Biochemist: What is the target, and where does the binder sit on it?

Structural biologist: It is a Myb-like domain-containing protein from the Pentapetalae, possibly just one domain of it. The modelled site covers two helical stretches and the loop that follows the second.

Biochemist: The target sequence is: MASMSSHGSGTWTVTQNKAFEKALAVYDQDTPDRWLNVAKAVGGKTAEEVKRHYALLVEDVKFIESGQVPFPYRTSGGGNQG

The binder is a nanobody, numbered sequentially along its chain rather than by an antibody scheme, and it starts as: EVQLVESGGGVVQPGGSLRLSCAASGFTFSDYYMYWYRQAAGIERELIASITLMGLTAYVDSVKGRFTISRDNSENTMYLQMNSLRAEDTGLYYCAAGPPNPLRARPRNYKYWGQGTLVTVSS

Co-folded model of the target and the binder:
Amino acid sequence: MASMSSHGSGTWTVTQNKAFEKALAVYDQDTPDRWLNVAKAVGGKTAEEVKRHYALLVEDVKFIESGQVPFPYRTSGGGNQG
Amino acid sequence: EVQLVESGGGVVQPGGSLRLSCAASGFTFSDYYMYWYRQAAGIERELIASITLMGLTAYVDSVKGRFTISRDNSENTMYLQMNSLRAEDTGLYYCAAGPPNPLRARPRNYKYWGQGTLVTVSS
């Protein structure tokens, strides 16, 4: 869980997240330019930041697929930067 | 007013199929990650499938290959195609809408829940 330093709020807007997902569909090969191209499509994020965002998406999918997602009955003590 | 309304549940034989719908109104559907949960009698709701803003999906192992989540943002509707149904799939199926971030599914952060549609798989 690395902190998002230059965008310290940790926020991605809805528009950026939509652009990110669209860009992943276009730039779907692990080419040397992949993350630069994704970042250009997103706007307001660096190649490093979009690569990190992708890693979070992969981690989220793995977490869901593990079947370990708890149903919320009150505050959770971990795994969340909220 | 905001609503998520599930439909398409019913009684079906083992091996059968059902298609559930989750119709959304009163909010910008395309801005939300969407989720299907189910709840069998006597246990907690469990997440079974998720879909992101532009259609990236995840499934728990118990439904993978049998269930397909999809969304149609122009119709403000999410779907769950359920094939090869088994007795253990019996339960209430709920849809939920959550924040548009690729973070772990965190149900305490979901904004909207549906009321559920009942699926019964029995011979």

What kind of evidence do we have?

Structural biologist: Every structure, and every gain, loss or lack of change, is a computational estimate rather than a measurement. Each mutant of the binder is compared with the working design, meaning the best one so far.

Biochemist: What does Tyr33→Phe/Leu53→Ile/Pro100→Leu do, with a mutation in each CDR?

Structural biologist: It is predicted to be very damaging. In the starting binder, the Tyr33 side chain and Leu53 backbone hydrogen-bond to target Glu21, and Leu53 lies against target Asn17, Lys18 and Glu21. Binder Pro100 touches target Val14, while its backbone bonds to Asn17 of the same helix. Phenylalanine lacks the bonding hydroxyl, which may contribute, but the mutant cannot be placed reliably and no single mutation can be blamed.

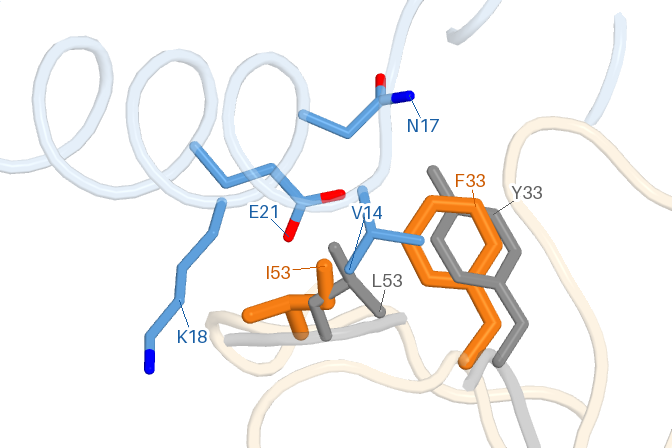
Binder Leu53→Ile and Tyr33→Phe near target Val14, Asn17, Lys18 and Glu21, with old side chains gray, new ones orange and target residues blue. Only one of the repeated predictions is pictured each time, with dashes for its possible hydrogen bonds; the description keeps to bonds found in a majority of the models.

Biochemist: And Ala58→Glu/Pro100→Ile/Arg106→Asn, in CDR2 and CDR3?

Structural biologist: The calculation strongly disfavors it and finds no dependable binding arrangement. Binder Ala58 normally rests on target Val61 and Ile64, a greasy patch where a carboxylate would probably be costly to bury. Replacing Pro100 may also loosen CDR3, whereas binder Arg106 has no lasting contact to lose.

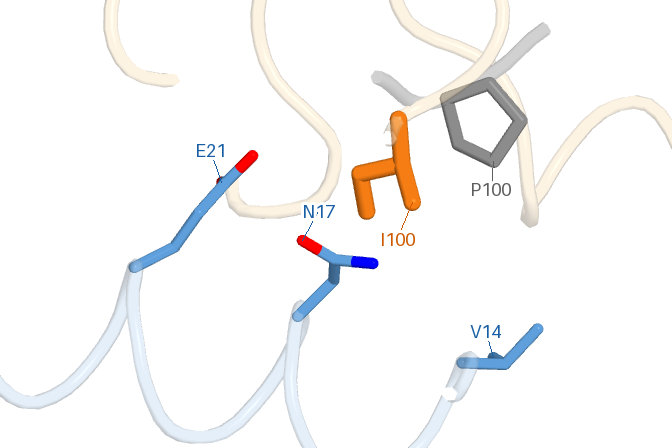
Binder Pro100→Ile beside target Val14, Asn17 and Glu21.

Biochemist: How about Leu53→Trp/Leu103→Ile/Pro107→Arg?

Structural biologist: That is a predicted loss, with the new contacts uncertain. Tryptophan may be too bulky for the place Leu53 occupies on the first helix. In CDR3, arginine puts a charge where Pro107 meets the target's nonpolar Val69 and Pro72. Binder Leu103 only grazes target Leu56 and Asp60, though its mutation could matter too.

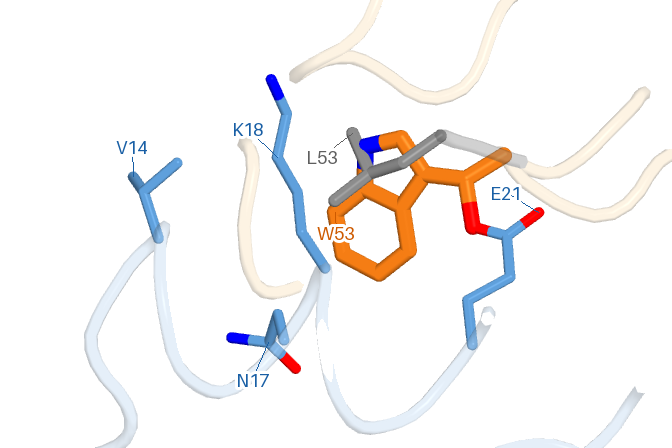
Binder Leu53→Trp with target Asn17, Lys18 and Glu21.

Biochemist: What happens with Leu53→Lys alone?

Structural biologist: By the model, it is much less likely to bind. No convincing complex emerges, even though target Glu21 offers an opposite charge. My inference is that leucine's particular shape and nonpolar surface suit this spot, while lysine is harder to strip of water and brings positive charge near target Lys18.

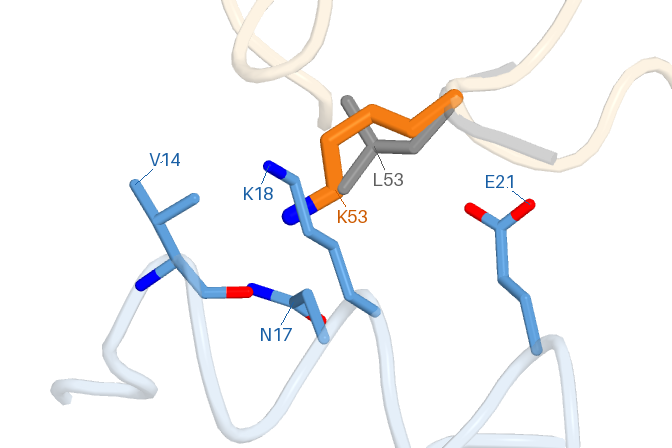
Binder Leu53→Lys laid onto the working design's pose, near target Asn17, Lys18 and Glu21.

Biochemist: And Arg106→Gln, in CDR3?

Structural biologist: It is predicted to be tolerated, with no real change, so the starting sequence remains the working design. Neither side chain holds a steady contact with the target, which suggests that this charge is dispensable. Binder Glu44 picks up a contact with target Tyr73, without evident benefit.

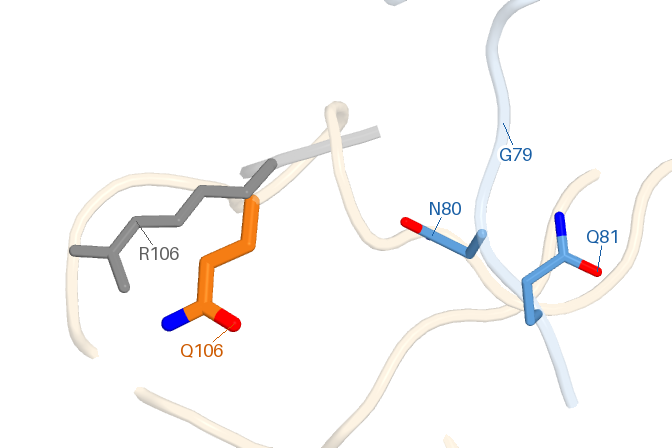
Binder Arg106→Gln with target Gly79, Asn80 and Gln81.

Biochemist: What of Ala58→Asp/Tyr59→Leu/Arg104→Phe?

Structural biologist: A large predicted loss, and the binder's position becomes unclear. Again an acid replaces the alanine facing target Val61 and Ile64, though again in company. Binder Arg104 originally leans on target Phe63 and bonds through its backbone to target Asp60, so that region may suffer as well. Binder Tyr59 only brushes target Glu65.

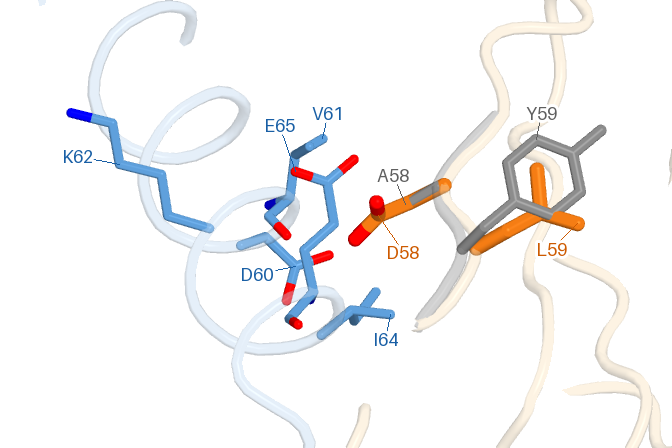
Binder Ala58→Asp and Tyr59→Leu laid onto the working design's pose, near target Val61, Ile64 and Glu65.

Biochemist: How does Asp31→Trp/Leu56→Lys/Pro102→Met fare?

Structural biologist: It is heavily disfavored by the calculation. Binder Asp31 touches target Val14 and forms a salt bridge with target Lys18, which tryptophan cannot do. Binder Pro102 sits against target His53, Leu56 and Leu57, and the binder's own Leu56 skims target Glu21, Leu24 and Leu57. Losing the charge pair is a plausible cause, but there is no trustworthy mutant structure to support it.

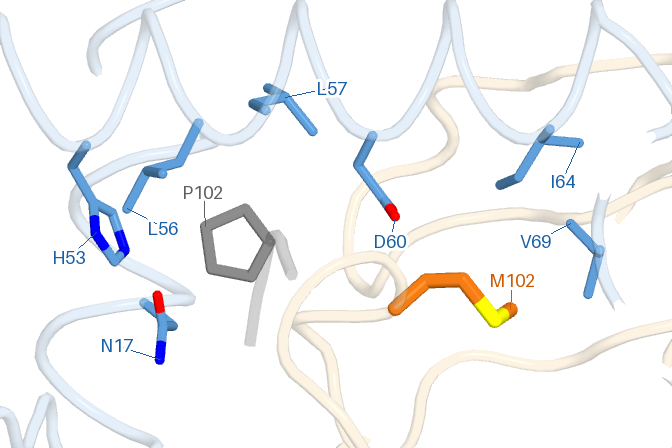
Binder Pro102→Met laid onto the working design's pose, near target His53, Leu56, Leu57 and Asp60.

Biochemist: What about Met54→Lys, in CDR2?

Structural biologist: This mutation is predicted to be severely damaging. Binder Met54 lies along target Glu21 and Lys22, with its backbone hydrogen-bonded to that glutamate, and the mutant has no well-defined placement. Lysine is similar in length, so its charge, close to the target's lysines, is the likelier problem.

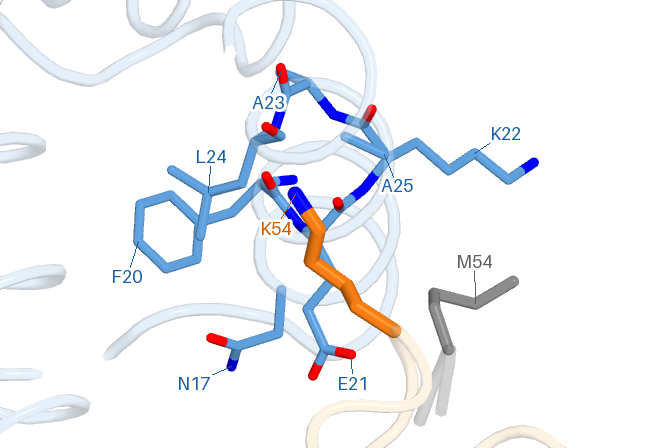
Binder Met54→Lys laid onto the working design's pose, beside target Glu21 and Lys22.

Biochemist: And Met54→Ser?

Structural biologist: Also a predicted loss, though less severe. Serine keeps the backbone bond to target Glu21 and adds a side-chain bond, but no longer reaches target Lys22. The binder shifts: its Tyr33 settles against Glu21, its Ser30 loses a hydrogen bond to target Lys18, and its Leu53 leaves target Asn17. Both replacements suggest that position 54 needs a long, uncharged side chain more than an extra hydrogen bond.

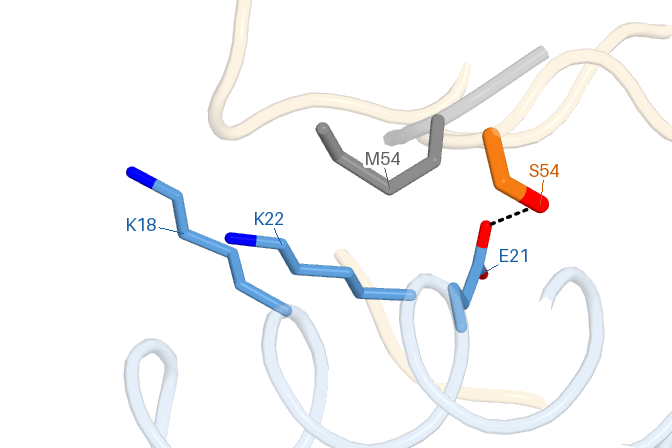
Binder Met54→Ser with target Lys18, Glu21 and Lys22.

Biochemist: What does Pro102→Ser do in CDR3?

Structural biologist: It is predicted to be advantageous, and this mutant becomes the working design. Proline's packing against target His53, Leu56 and Leu57 gives way to a hydrogen bond from serine to target Asp60, and binder Leu103 and Arg104 close onto that aspartate. As the pose moves, binder Arg45 and Trp113 leave target Phe71, and binder Pro107 leaves target Pro72. A small hydroxyl and a freer backbone may let the loop fit better around the acid.

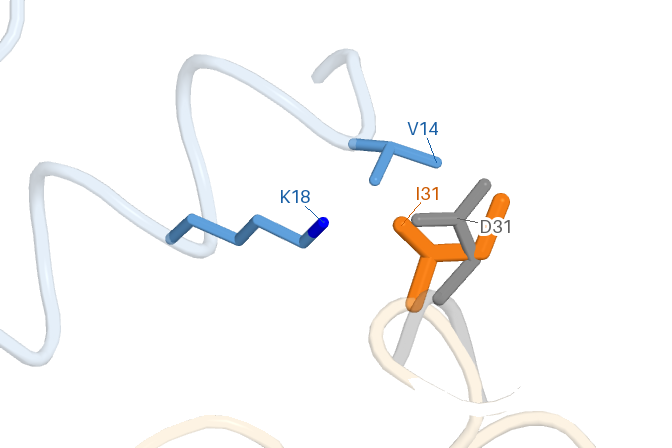
Binder Asp31→Ile laid onto the working design's pose, near target Val14 and Lys18.

Biochemist: Step back to the starting sequence, just before that serine goes in. What does Asp31→Ile/Leu56→Glu/Ala105→Gly do there?

Structural biologist: It is far less likely to bind, by the model, and is not carried forward. Isoleucine cannot keep the salt bridge to target Lys18, the new glutamate may repel target Glu21, and glycine removes the methyl group resting on target Ile64 and Val69. With no reliable pose, these possibilities cannot be separated. Only Pro102→Ser is kept.

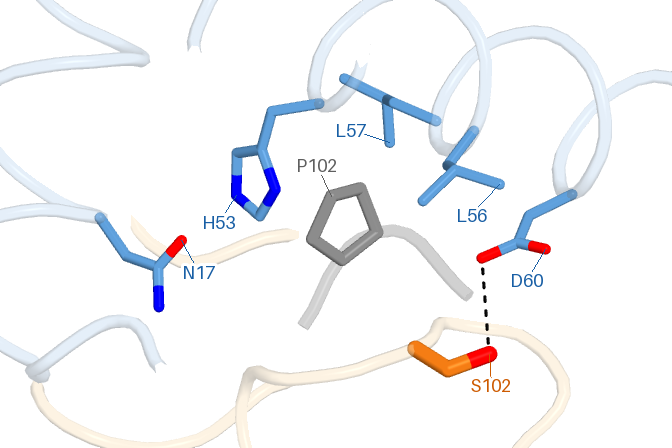
Binder Pro102→Ser with target His53, Leu56, Leu57 and Asp60.

Biochemist: On the Ser102 design, what about Ser50→Asn/Tyr59→Asn/Leu103→Lys?

Structural biologist: The calculation finds it about neutral, and it is not adopted. Binder Leu103 contacts target Leu57, Asp60 and Ile64, whereas lysine merely grazes Asp60. Binder position 59 loses a backbone bond to target Glu65, position 50 loses its light touch on Ile64, and Ser102 loses its hydrogen bond. Perhaps in compensation, binder Arg45 returns to target Phe71 and binder Asp61 makes a backbone bond to target Glu65.

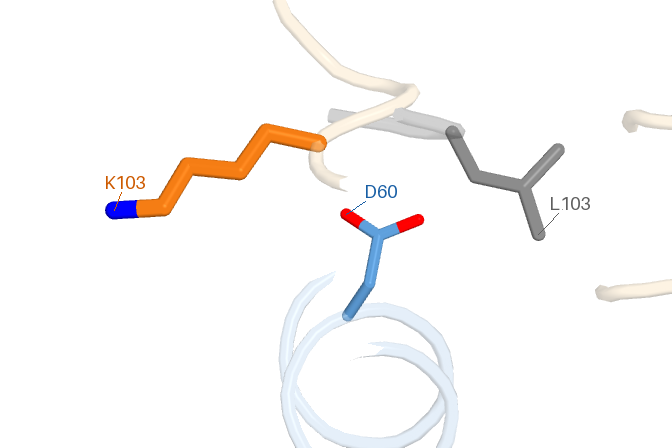
Binder Leu103→Lys near target Asp60, with the old binder laid onto the new pose.

Biochemist: And Ser50→Phe by itself?

Structural biologist: It is predicted to be damaging. The ring does pack against target Val61 and Ile64, where serine hardly reaches. But the binder moves, losing hydrogen bonds from its Pro100 to target Asn17 and from its Ser102 and Leu103 to target Asp60. The rigid ring may gain its contact at the expense of CDR3's fit.

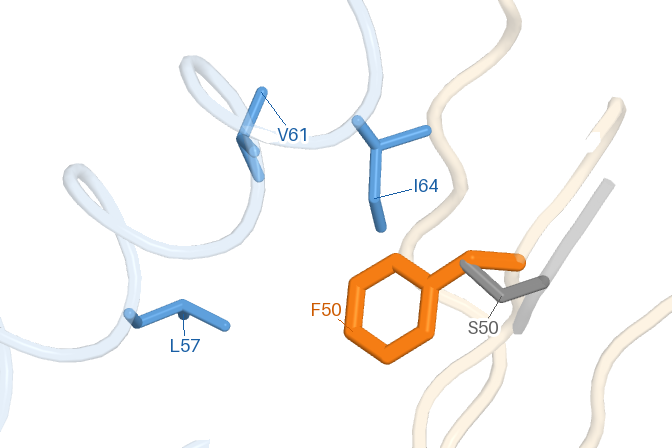
Binder Ser50→Phe with target Leu57, Val61 and Ile64.

Biochemist: How does Ser30→Gly/Ser50→Arg/Arg106→Ile compare?

Structural biologist: It is favored by the calculation, and all three mutations enter the working design. Binder Arg50 lies against target Ile64, perhaps using its flexible hydrocarbon stem. Gly30 gives up the hydrogen bond to target Lys18, and Ile106 has no persistent partner. Binder Asp61 gains packing and a backbone bond with target Glu65, despite their like charges. The binder's Pro100 and Ser102 hydrogen bonds disappear here too, so their loss cannot alone explain the phenylalanine result. No one mutation can take the credit.

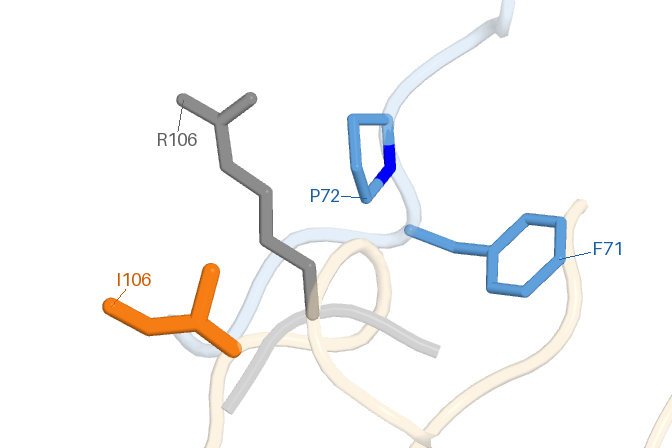
Binder Arg106→Ile near target Phe71 and Pro72.

Biochemist: What about the reversions Gly30→Ser/Arg50→Ser/Ser102→Pro?

Structural biologist: Together they give a large predicted loss. Binder Ser30 regains its bond to target Lys18, but Ser50 scarcely reaches target Ile64, Pro102 finds no steady contact, and binder Asp61 separates from target Glu65. This mutant differs from the start only by Ile106, so that residue alone seems unable to account for the accumulated gains.

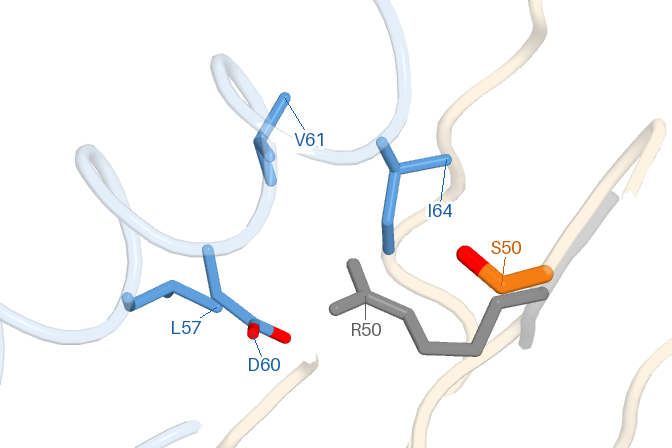
Binder Arg50→Ser with target Leu57, Asp60, Val61 and Ile64.

Biochemist: And Ala105→Asn, in CDR3?

Structural biologist: That is a predicted gain, and it joins the working design. Alanine's backbone bond to target Asp60 is lost, and asparagine makes no stable contact, so the local contacts do not explain it. The effect may be indirect: in the shifted pose, binder Ser102 bonds to target Asp60 again, binder Tyr37 meets target Phe71, and binder Leu53 returns to target Asn17.

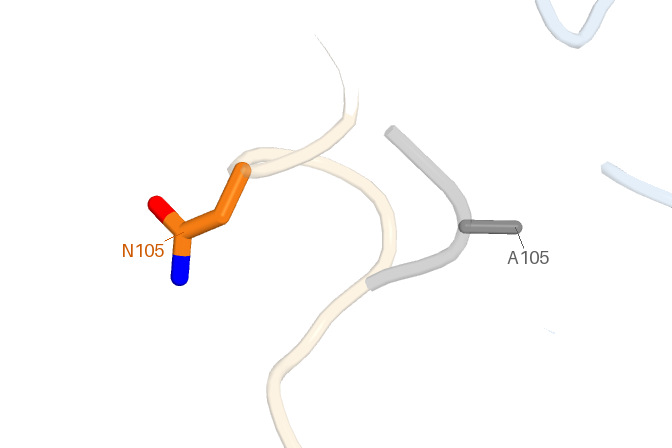
Binder Ala105→Asn, with the old binder laid onto the new pose and no target residue close enough to draw.

Biochemist: What does Leu53→Trp/Ala58→Trp/Ser102→Arg do?

Structural biologist: The calculation disfavors it sharply, leaving no credible pose. All three side chains grow: at Leu53 against target Asn17 and Lys18, at Ala58 against target Val61 and Ile64, and at Ser102 against target Asp60. Crowding is a reasonable guess, even though arginine could in principle pair with the aspartate.

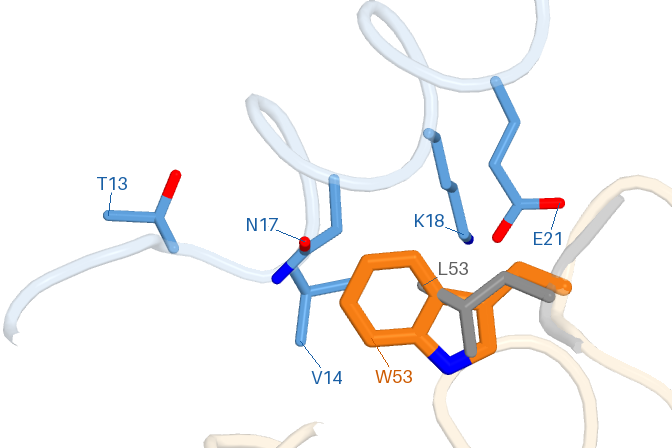
Binder Leu53→Trp laid onto the working design's pose, near target Asn17, Lys18 and Glu21.

Biochemist: Which design is best overall?

Structural biologist: The one carrying Ser30→Gly/Ser50→Arg/Pro102→Ser/Ala105→Asn/Arg106→Ile, a large predicted gain over the start with a confidently modelled interface. Its sequence is: EVQLVESGGGVVQPGGSLRLSCAASGFTFGDYYMYWYRQAAGIERELIARITLMGLTAYVDSVKGRFTISRDNSENTMYLQMNSLRAEDTGLYYCAAGPPNSLRNIPRNYKYWGQGTLVTVSS

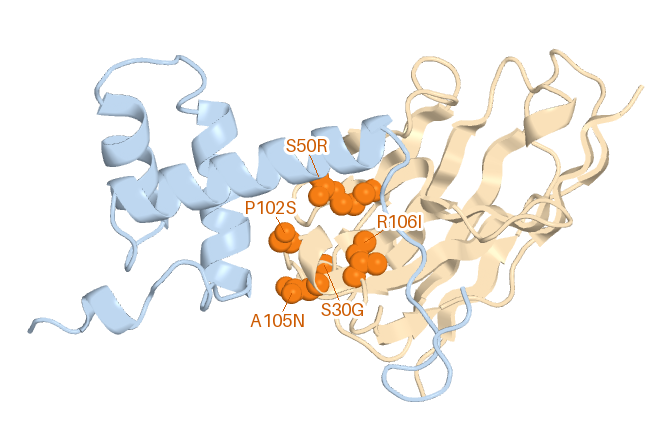
The final complex, with the target pale blue, the binder pale orange and side chains that differ from the start as orange spheres.

Biochemist: So what does this target want from a binder?

Structural biologist: On the first helix, the predictions favor an acid at binder position 31 facing target Lys18, and hydrogen bonds to target Glu21 from binder Thr52 and the CDR2 backbone. Leucine and methionine are the preferred side chains at positions 53 and 54.

On the second helix and loop, they favor nonpolar contact. The binder's small Ala58 covers target Val61 and Ile64, its Leu47 and Arg50 also meet Ile64, and its framework Tyr37, Arg45 and Trp113 gather around target Phe71. In CDR3, a small polar Ser102 and the Leu103 backbone bond to target Asp60, while Arg104 pairs with target Glu59. Binder Asn105 seems to help indirectly, and position 106 need not be charged.

They disfavor lysine at binder position 53 or 54, serine at 54 and phenylalanine at 50. Acids or bulk at 58, tryptophan at 53, and replacing Asp31 or Pro100 also look risky, though that evidence comes only from combined mutations.